The target is a DUF2384 domain-containing protein from Cytophagales, possibly one domain of it.
Target sequence: MVLEARKGVPATTAFEVAEAFQLQANELEAIYELSTKTLRNYSQEKKPLSPASSEKTLKIIALYNLGVEVFGEAAAFLRWLDKPAHGLDGEVPLKLLETTGGIDLVTEELQRIAHGDLS
Starting binder, a 66-residue minibinder: SREIRRQIRETKRTIAMVERTKRRAQRKLRATSDGKRAKQLRFHIRLAELDIAALKERLEALEAAL

The two are predicted to dock like this:
Amino acid sequence: MVLEARKGVPATTAFEVAEAFQLQANELEAIYELSTKTLRNYSQEKKPLSPASSEKTLKIIALYNLGVEVFGEAAAFLRWLDKPAHGLDGEVPLKLLETTGGIDLVTEELQRIAHGDLS
Amino acid sequence: SREIRRQIRETKRTIAMVERTKRRAQRKLRATSDGKRAKQLRFHIRLAELDIAALKERLEALEAAL
């Protein structure tokens, strides 16, 4: 399976992300800006995600693995995602995942938590 | 060339980290009898596999750029 943003990440990957993050339908729809019906149609038609959504997906997957490493277990990481984070000016990290810039901010905060002051 | 080598080292470090996270999840999966927890662990492992695949492709591209 080819997992490059340029070649298009398979649409089924969005549902795998949703399962790992335990996303509700509205949260998944906010991240991909598509209804779950549309995402399901893409998956059934074997249509890849757009280049932008593919890049977002790869970044979210990397963020997931970093978060689990930082917190030691998925449950702890997911609890942190759902609550206002002081290091993100009180923003809820899960809401920031809706944009590539927000994903980068959350990733940077996880890196700071893991290693103190990252440069 | 210096920057590319730095990115290679960082990518290798990240692959090692994700592989550790994957192995931890695999050990937990073997120890778990609960179906719901097992399903969650399988998706954790799946995301680790996807990340490693993407990181290895990035590593290949960086090495080719030396």
Every structure and every verdict on binding below is computed; no experiment stands behind any of them.

Q: The first design carries two substitutions, M17->Y and R46->N. In the starting binder, M17 on helix 1 packs against the target's L66 and E69, while R46 on helix 2 packs on the target's E16 and forms a salt bridge with it. For binding to the target, is this variant an upgrade or a downgrade?

A: A downgrade, and a large one by prediction, so the starting design stays the current lead. The model finds no clear placement for either new side chain. Asparagine has no charge to offer E16, which may contribute, but the two changes can't be separated.

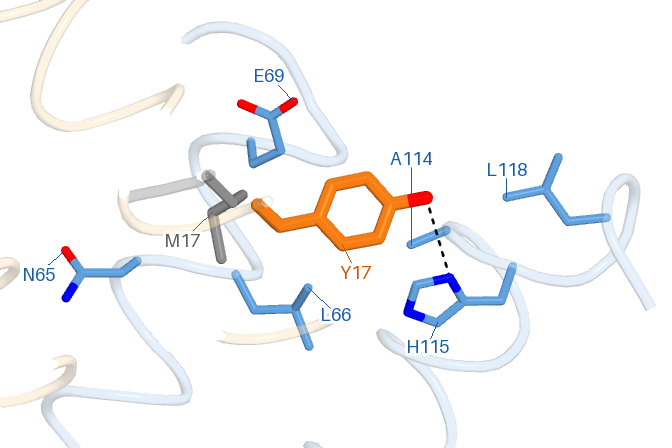
M17->Y up close, with the old side chain gray, the new one orange and target residues N65, L66, E69, A114, H115 and L118 blue. The close-ups each come from a single predicted structure, whose polar contacts are dashed; some don't hold up in repeat predictions, and the text doesn't count them.

Q: Next come D51->Y and L66->Q. The binder's D51, on helix 2, packs on the target's I61, A62 and N65 and hydrogen-bonds to N65. The binder's own L66, in the loop at its tail, has no steady contact. Does this design retain, exceed or fall short of the lead's binding?

A: It falls far short, the model predicts, and the lead is unchanged. Y51 still packs on the same three residues, but its hydrogen bond to N65 is gone, and so is the one from L47's backbone to N65. Losing both together may be what hurts.

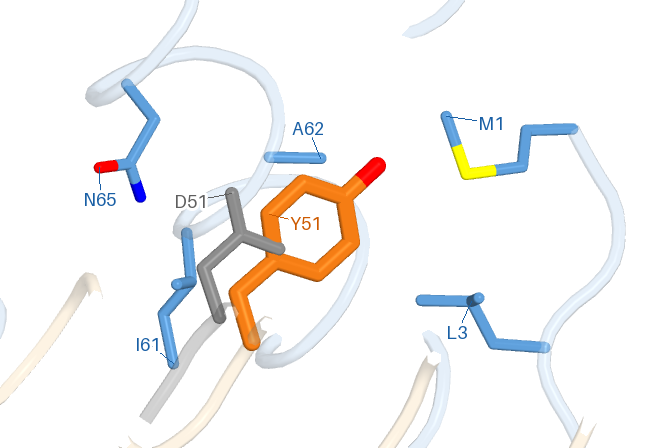
D51->Y up close, with target residues M1, L3, I61, A62 and N65.

Q: Now F43->L and L47->Y, both on helix 2. F43 packs on the target's E16, E19 and A20. L47 packs on E16, A20, I61 and Y64, and its backbone hydrogen-bonds to N65. What do these substitutions do to the interaction with the target?

A: They are predicted to loosen it badly, and the lead stands. Neither new side chain gets a reliable position in the model. Tyrosine is bulkier than leucine and brings a polar hydroxyl to a spot lined partly by A20 and I61, a plausible source of trouble, though F43->L may share the blame.

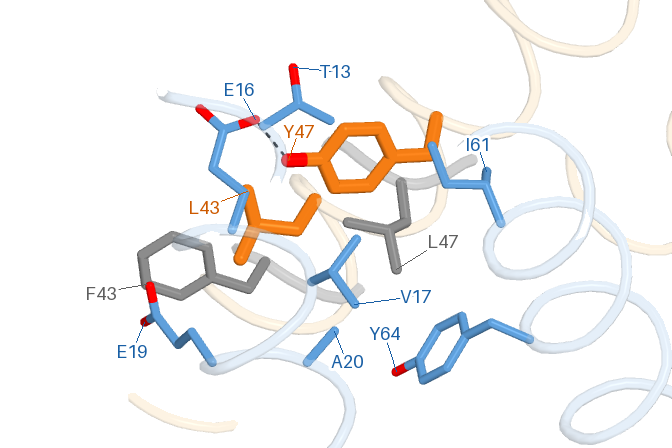
F43->L and L47->Y up close, with target residues T13, E16, V17, E19, A20, I61 and Y64.

Q: This design pairs T21->S with A48->K. T21, on helix 1, packs on the target's V68 and hydrogen-bonds to E69; A48, on helix 2, only grazes N65. Upgrade or downgrade?

A: A steep downgrade in the prediction; the lead does not change. S21 keeps the hydrogen bond to E69 but loses the packing on V68, and K48 touches N65 as lightly as alanine did. Nearby, M17 and V18 lose their packing too. Serine lacks threonine's methyl group, so less nonpolar surface at 21 may be part of the cause.

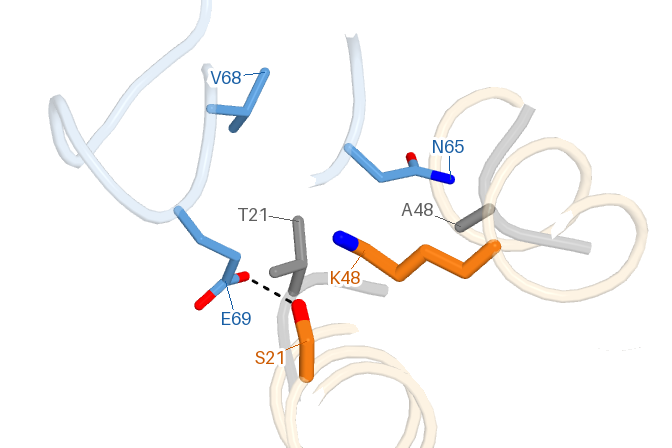
T21->S and A48->K up close, with target residues N65, V68 and E69.

Q: Consider K28->R with L47->M. K28, on helix 1, lightly touches the target's G72 and E73. L47 has the contacts described earlier: E16, A20, I61 and Y64, plus its backbone bond to N65. Does this variant retain, exceed or fall short of the lead's binding?

A: It exceeds it, according to the model, and becomes the current lead, so both substitutions are carried forward. R28 now hydrogen-bonds to the backbone of G72. M47 packs on V17 instead of I61 and keeps the rest, including the backbone bond. Methionine's flexible, nonpolar chain may suit this surface, but the gain belongs to the pair.

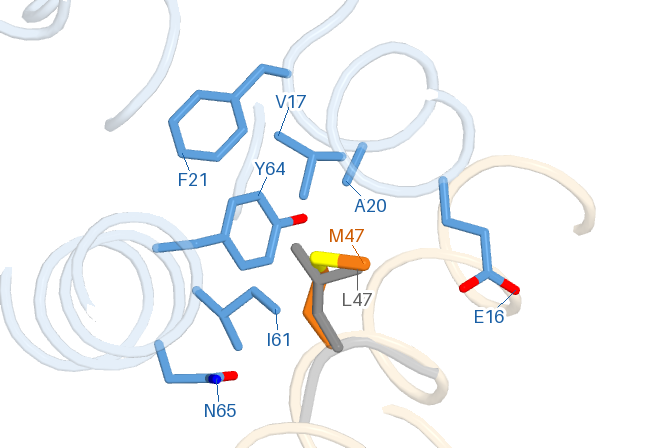
L47->M up close, with target residues E16, V17, A20, F21, I61, Y64 and N65.

Q: With M47 now in place, the next design makes M47->F and D51->N. M47 packs on the target's E16, V17, A20 and Y64, with its backbone bonded to N65; D51 packs on I61, A62 and N65 and hydrogen-bonds to N65. What happens to the interaction?

A: It is expected to weaken greatly, and the lead is kept. F47 gains packing on I61, yet the backbone bond is lost, and N51 merely brushes its former partners. H44's backbone picks up a bond to N65, while M17 and V18 lose packing. The bulk and stiffness of phenylalanine may disturb the fit, but either change could be at fault.

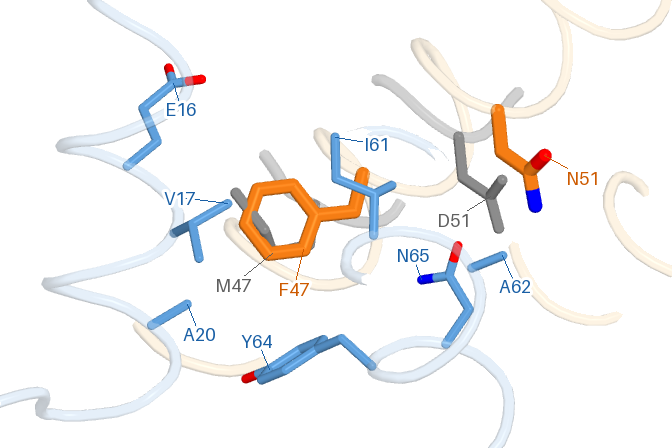
M47->F and D51->N up close, with target residues E16, V17, A20, I61, A62, Y64 and N65.

Q: F43->I and R46->Y come next. F43 packs on the target's E16, E19 and A20; R46 packs on E16 and forms a salt bridge with it. Is the result an upgrade or a downgrade?

A: A downgrade by a wide margin, as modelled, so the lead remains. I43 keeps E19 and A20, and Y46 packs on M1 and E16 without the salt bridge. M47 moves from E16 and V17 toward I61. Contacts are reshuffled more than removed, and they don't account for so large a drop.

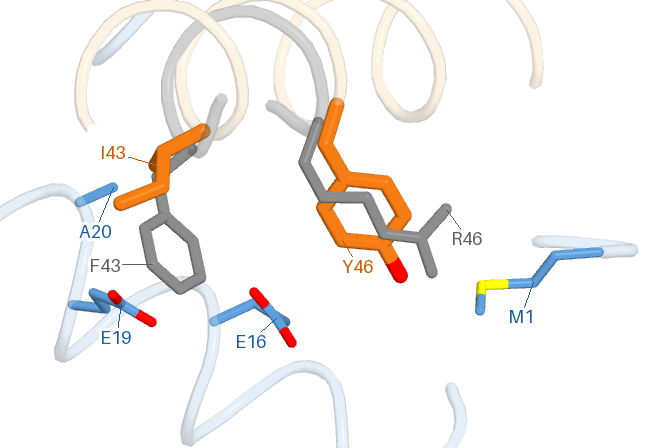
F43->I and R46->Y up close, with target residues M1, E16, E19 and A20.

Q: Here the substitutions are H44->F and A61->V, both on the binder's helix 2. H44 hydrogen-bonds to the target's Y64 and packs on Y64 and A74. The binder's A61 has no steady contact. Is the lead's binding retained, exceeded or missed?

A: Missed by a long way, in the model's estimate; the lead holds its place. F44 packs on Y64 and V68, and V61 still touches nothing steadily. V18's packing on N65 and R28's bond to G72 disappear. These contacts offer no convincing reason for the size of the loss.

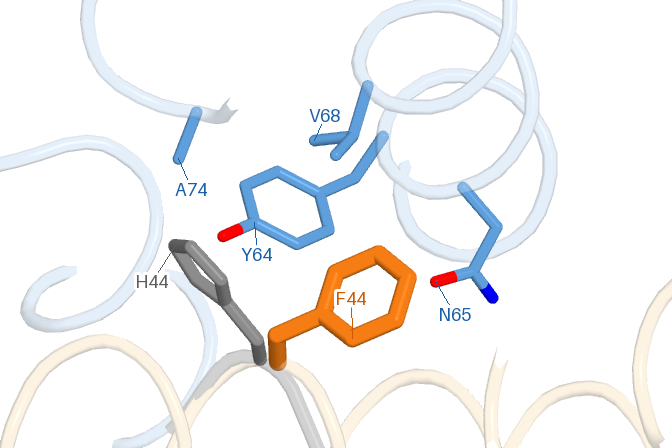
H44->F up close, with target residues Y64, N65, V68 and A74.

Q: What do Q40->S and L50->R, on helix 2, do to the interaction? Q40 lightly touches the target's Q22, A74 and A75, and L50 packs on I61.

A: They are predicted to loosen it severely, leaving the lead as it was. The model can't place either new residue with confidence. Replacing a nonpolar leucine beside I61 with a charged arginine is a likely problem, though Q40->S can't be cleared.

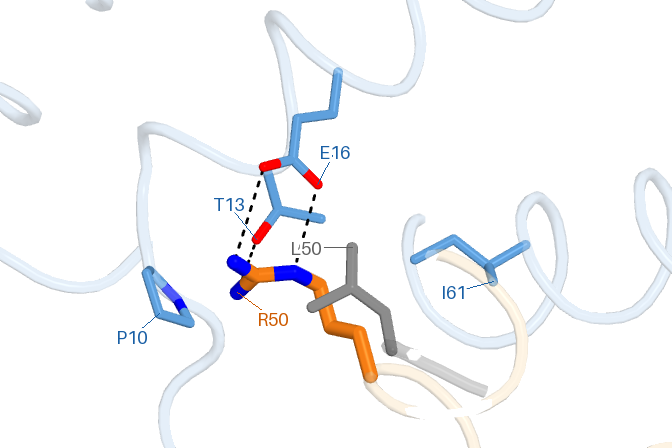
L50->R up close, with target residues P10, T13, E16 and I61.

Q: Two arginines change in this design: R24->K on helix 1 and R46->H on helix 2. R24 forms a salt bridge with the target's E69, and R46 has both a salt bridge and packing with E16. Upgrade or downgrade?

A: A marked downgrade, the prediction says, and the lead stays put. K24 hardly reaches E69. H46 still packs on E16 and hydrogen-bonds to it, but the salt bridge is gone, and M47 drops V17. Weakening two charge pairs at once may be costly; neither change is isolated.

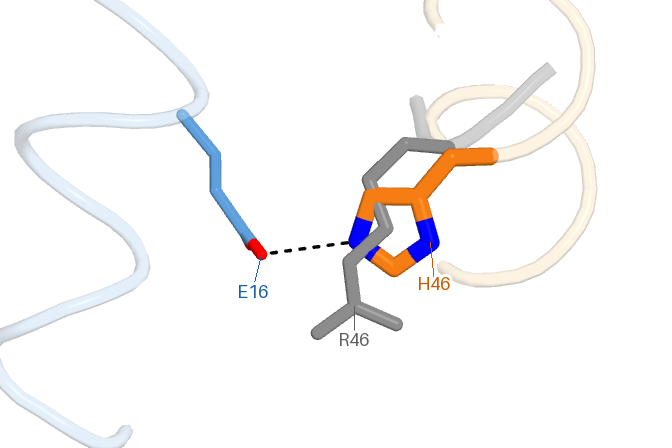
R46->H up close, with target residue E16.

Q: F43->I appears again, this time with D51->R. F43 packs on the target's E16, E19 and A20; D51 packs on I61, A62 and N65 and hydrogen-bonds to N65. Does the design retain, exceed or fall short of the lead's binding?

A: It roughly retains it, by prediction, but doesn't displace the lead. I43 holds E19 and A20, and R51 packs on A62 and N65 without the hydrogen bond. M47 gains I61 and loses E16, while M17 and V18 lose packing. M47's backbone bond to N65 survives, which may help the interface tolerate the change at 51.

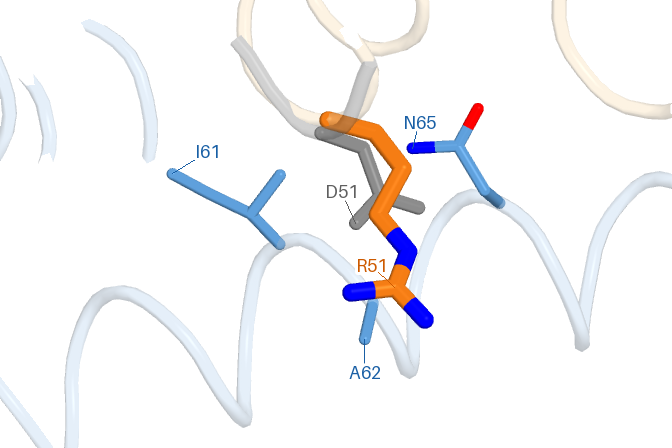
D51->R up close, with target residues I61, A62 and N65.

Q: M47->L restores the starting residue at 47, and D51->Y accompanies it. M47 packs on the target's E16, V17, A20 and Y64, with a backbone bond to N65; D51 packs on I61, A62 and N65 and bonds to N65. What does the pair do to the interaction?

A: It loosens it considerably, the model expects, and the lead is retained. L47 packs on all of M47's partners and I61 besides, and Y51 keeps its packing. Q40 even gains a bond to A20's backbone. But both hydrogen bonds to N65 are gone, and L50 leaves I61. The missing polar links to N65 may outweigh the added packing.

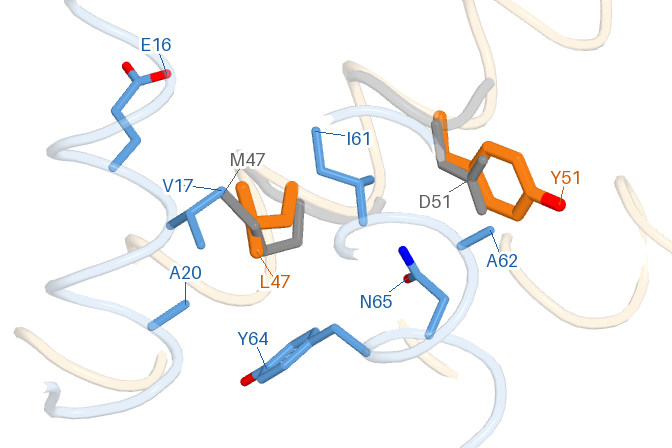
M47->L and D51->Y up close, with target residues E16, V17, A20, I61, A62, Y64 and N65.

Q: Now M47->R with A54->G. M47 has the same contacts as before, and A54, farther along helix 2, just touches the target's L58. Upgrade or downgrade?

A: A heavy downgrade on prediction; the lead is unaffected. The binder is modelled in a different pose, with R47 packing on the target's T100 and G101 and G54 touching nothing steadily. A charged side chain is a poor match for the nonpolar V17 and A20, which may be why the original placement is lost, though the glycine could contribute.

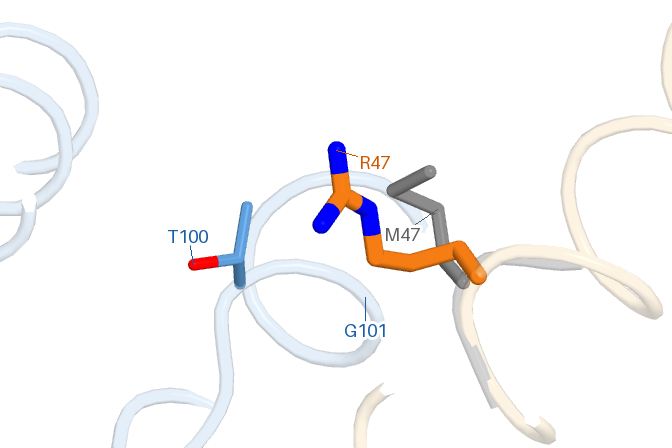
M47->R up close, the old binder laid onto the new pose, with target residues T100 and G101.

Q: This design has M17->R on helix 1 and A61->F on helix 2. M17 packs on the target's E69, and the binder's A61 has no steady contact. How does it compare with the lead: retained, exceeded or short?

A: Short of it, plainly though not drastically, in the computed ranking. The lead carries on. R17 still packs on E69, and F61 just brushes the target's R6. V18 loses N65, and R24 loses its salt bridge with E69. The new arginine may compete with R24 for the same acid.

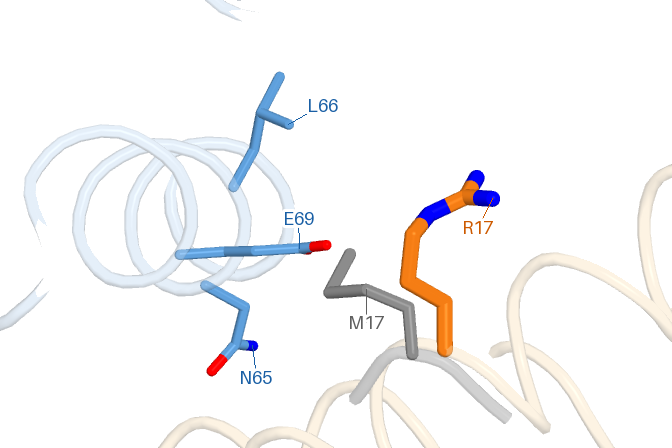
M17->R up close, with target residues N65, L66 and E69.

Q: What do F43->S and A48->T do to the interaction? F43 packs on the target's E16, E19 and A20, and A48 lightly touches N65.

A: They are predicted to loosen it, clearly but not extremely, and the lead is kept. S43 hydrogen-bonds to E19 and packs on A20; T48 touches N65 no more than alanine did. M47 swaps E16 for I61. Small, polar serine gives up much of phenylalanine's nonpolar surface, a probable cost.

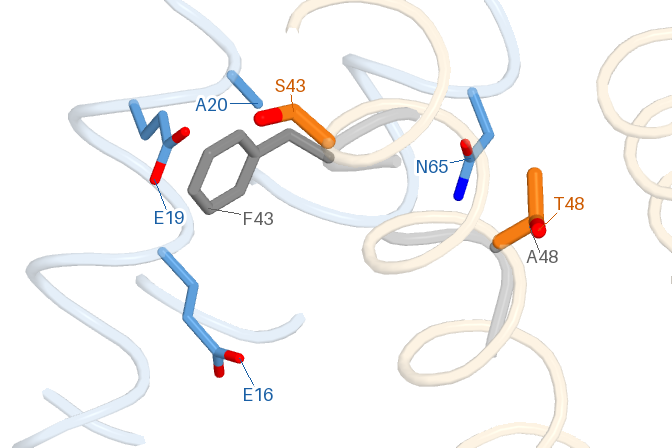
F43->S and A48->T up close, with target residues E16, E19, A20 and N65.

Q: T21->L and H44->E are next. In the lead, T21 hydrogen-bonds to the target's E69, and H44 hydrogen-bonds to Y64 and packs on Y64 and A74. Is this an upgrade or a downgrade?

A: An upgrade, the model predicts. This becomes the current lead, and both substitutions are carried forward. L21 packs on N65 and E69, while E44 makes only light contact with Y64, N65, V68 and A74. R24 trades its salt bridge with E69 for packing on G72 and a bond to its backbone, and Q40 bonds to A20's backbone. Leucine's larger nonpolar surface may help, but the pair shares the credit.

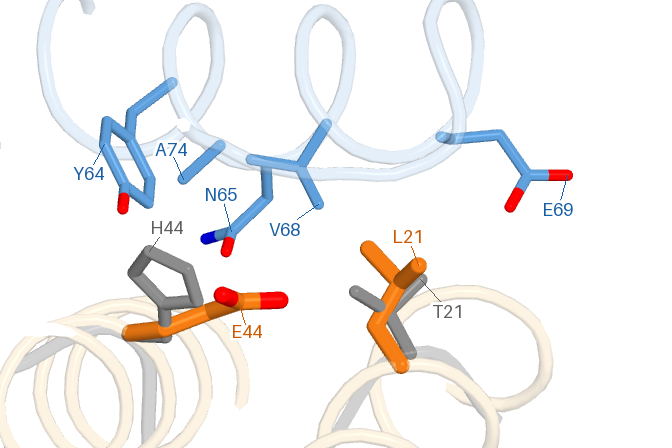
T21->L and H44->E up close, with target residues Y64, N65, V68, E69 and A74.

Q: From this lead, R20->E and A48->L are made. R20, on helix 1, forms a salt bridge with the target's E69, and A48 lightly touches N65. Does the variant retain, exceed or fall short of the lead's binding?

A: It falls well short, as predicted, and the lead doesn't move. E20 has no steady contact. L48 does pack on N65, and R24 recovers its salt bridge with E69, but M17, V18 and L21 all lose packing. Putting a negative charge near the acidic E69 is a likely penalty, with L48's effect unresolved.

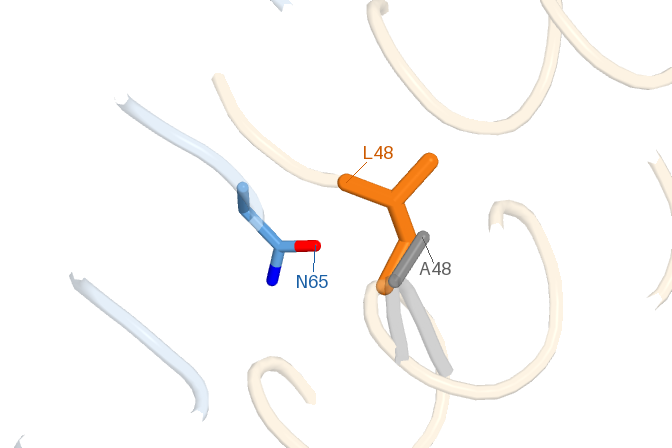
A48->L up close, with target residue N65.

Q: What do R28->H and R46->T do? R28 hydrogen-bonds to the backbone of the target's G72; R46 packs on E16 and forms a salt bridge with it.

A: Nothing notable; the interaction is predicted to hold at about the same level, and the lead is not replaced. H28 has no steady contact, and T46 packs on E16 without the salt bridge. M47 gains F21 and I61 but loses E16, R24 loses its packing on G72, and Q40 loses a bond to Y64. The new packing by M47 may offset some losses.

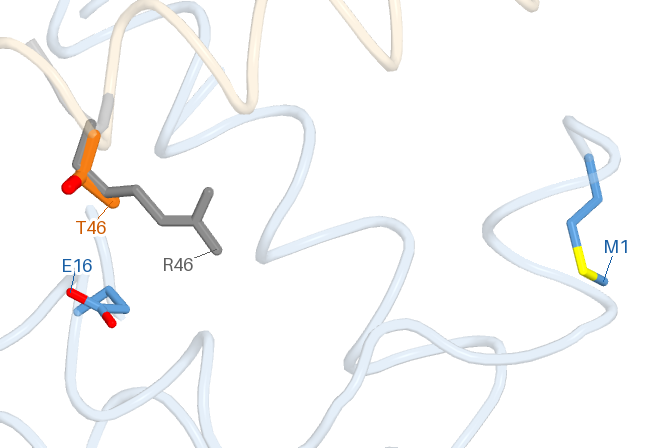
R46->T up close, with target residues M1 and E16.

Q: R46->L and E57->F are both on helix 2. R46 has its packing and salt bridge with the target's E16. E57 hydrogen-bonds to the backbone of L3 but lies near E4, which carries the same charge. Upgrade or downgrade?

A: Neither; a sideways move in the prediction, so the lead stays. L46 still packs on E16, and F57 packs on E4. Removing the like charge beside E4 may make up for the lost polar contacts.

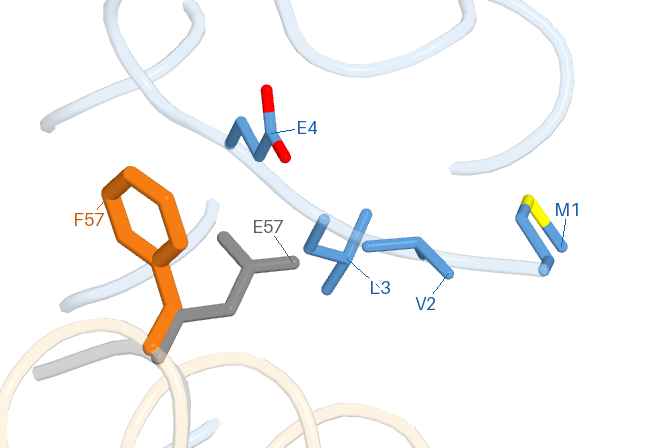
E57->F up close, with target residues M1, V2, L3 and E4.

Q: Which design finishes as the best?

A: The one carrying K28->R, L47->M, T21->L and H44->E. It is predicted to bind far better than the starting design.
Final binder: SREIRRQIRETKRTIAMVERLKRRAQRRLRATSDGKRAKQLRFEIRMAELDIAALKERLEALEAAL

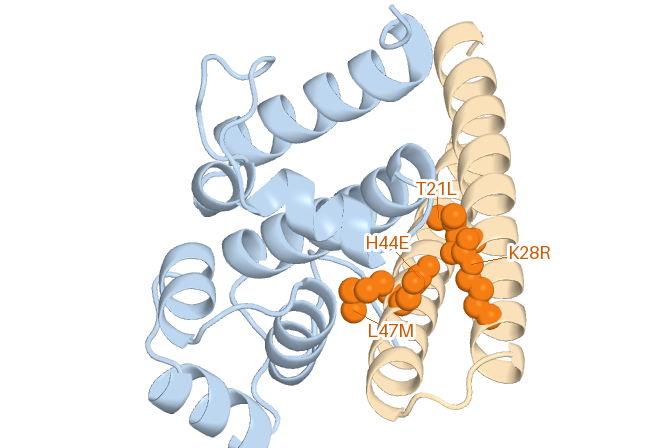
The whole final complex, target pale blue and binder pale orange, with the side chains that differ from the start as orange spheres.

Q: So what does this target want from a binder?

A: The predictions favor a flexible, nonpolar residue at 47, facing the target's E16, V17, A20 and Y64. Methionine does best there; designs with tyrosine, phenylalanine, arginine or a return to leucine all fall far behind, though each carries a second change. Keep the hydrogen bonds to N65 from D51 and from the backbone at 47. Designs that lose both fare badly, while one that loses only D51's holds level.

At 43, nonpolar bulk looks useful: isoleucine is tolerated in one pairing but not another, and serine is worse. L50 should probably stay nonpolar beside I61. At 21, leucine appears in an improved design and serine in a poor one, which hints at a preference for nonpolar surface.

Near the acidic E69, a positive charge at 20 seems wise, and a negative one is best avoided. R24 can serve through either E69 or the backbone of G72. The salt bridge from R46 to E16 looks dispensable, since threonine and leucine both hold level there, and positions 28 and 57 also tolerate change in those same designs. Substitutions at 48 never help, but none is tested alone. Since every design changes two residues, these are leanings to test one at a time.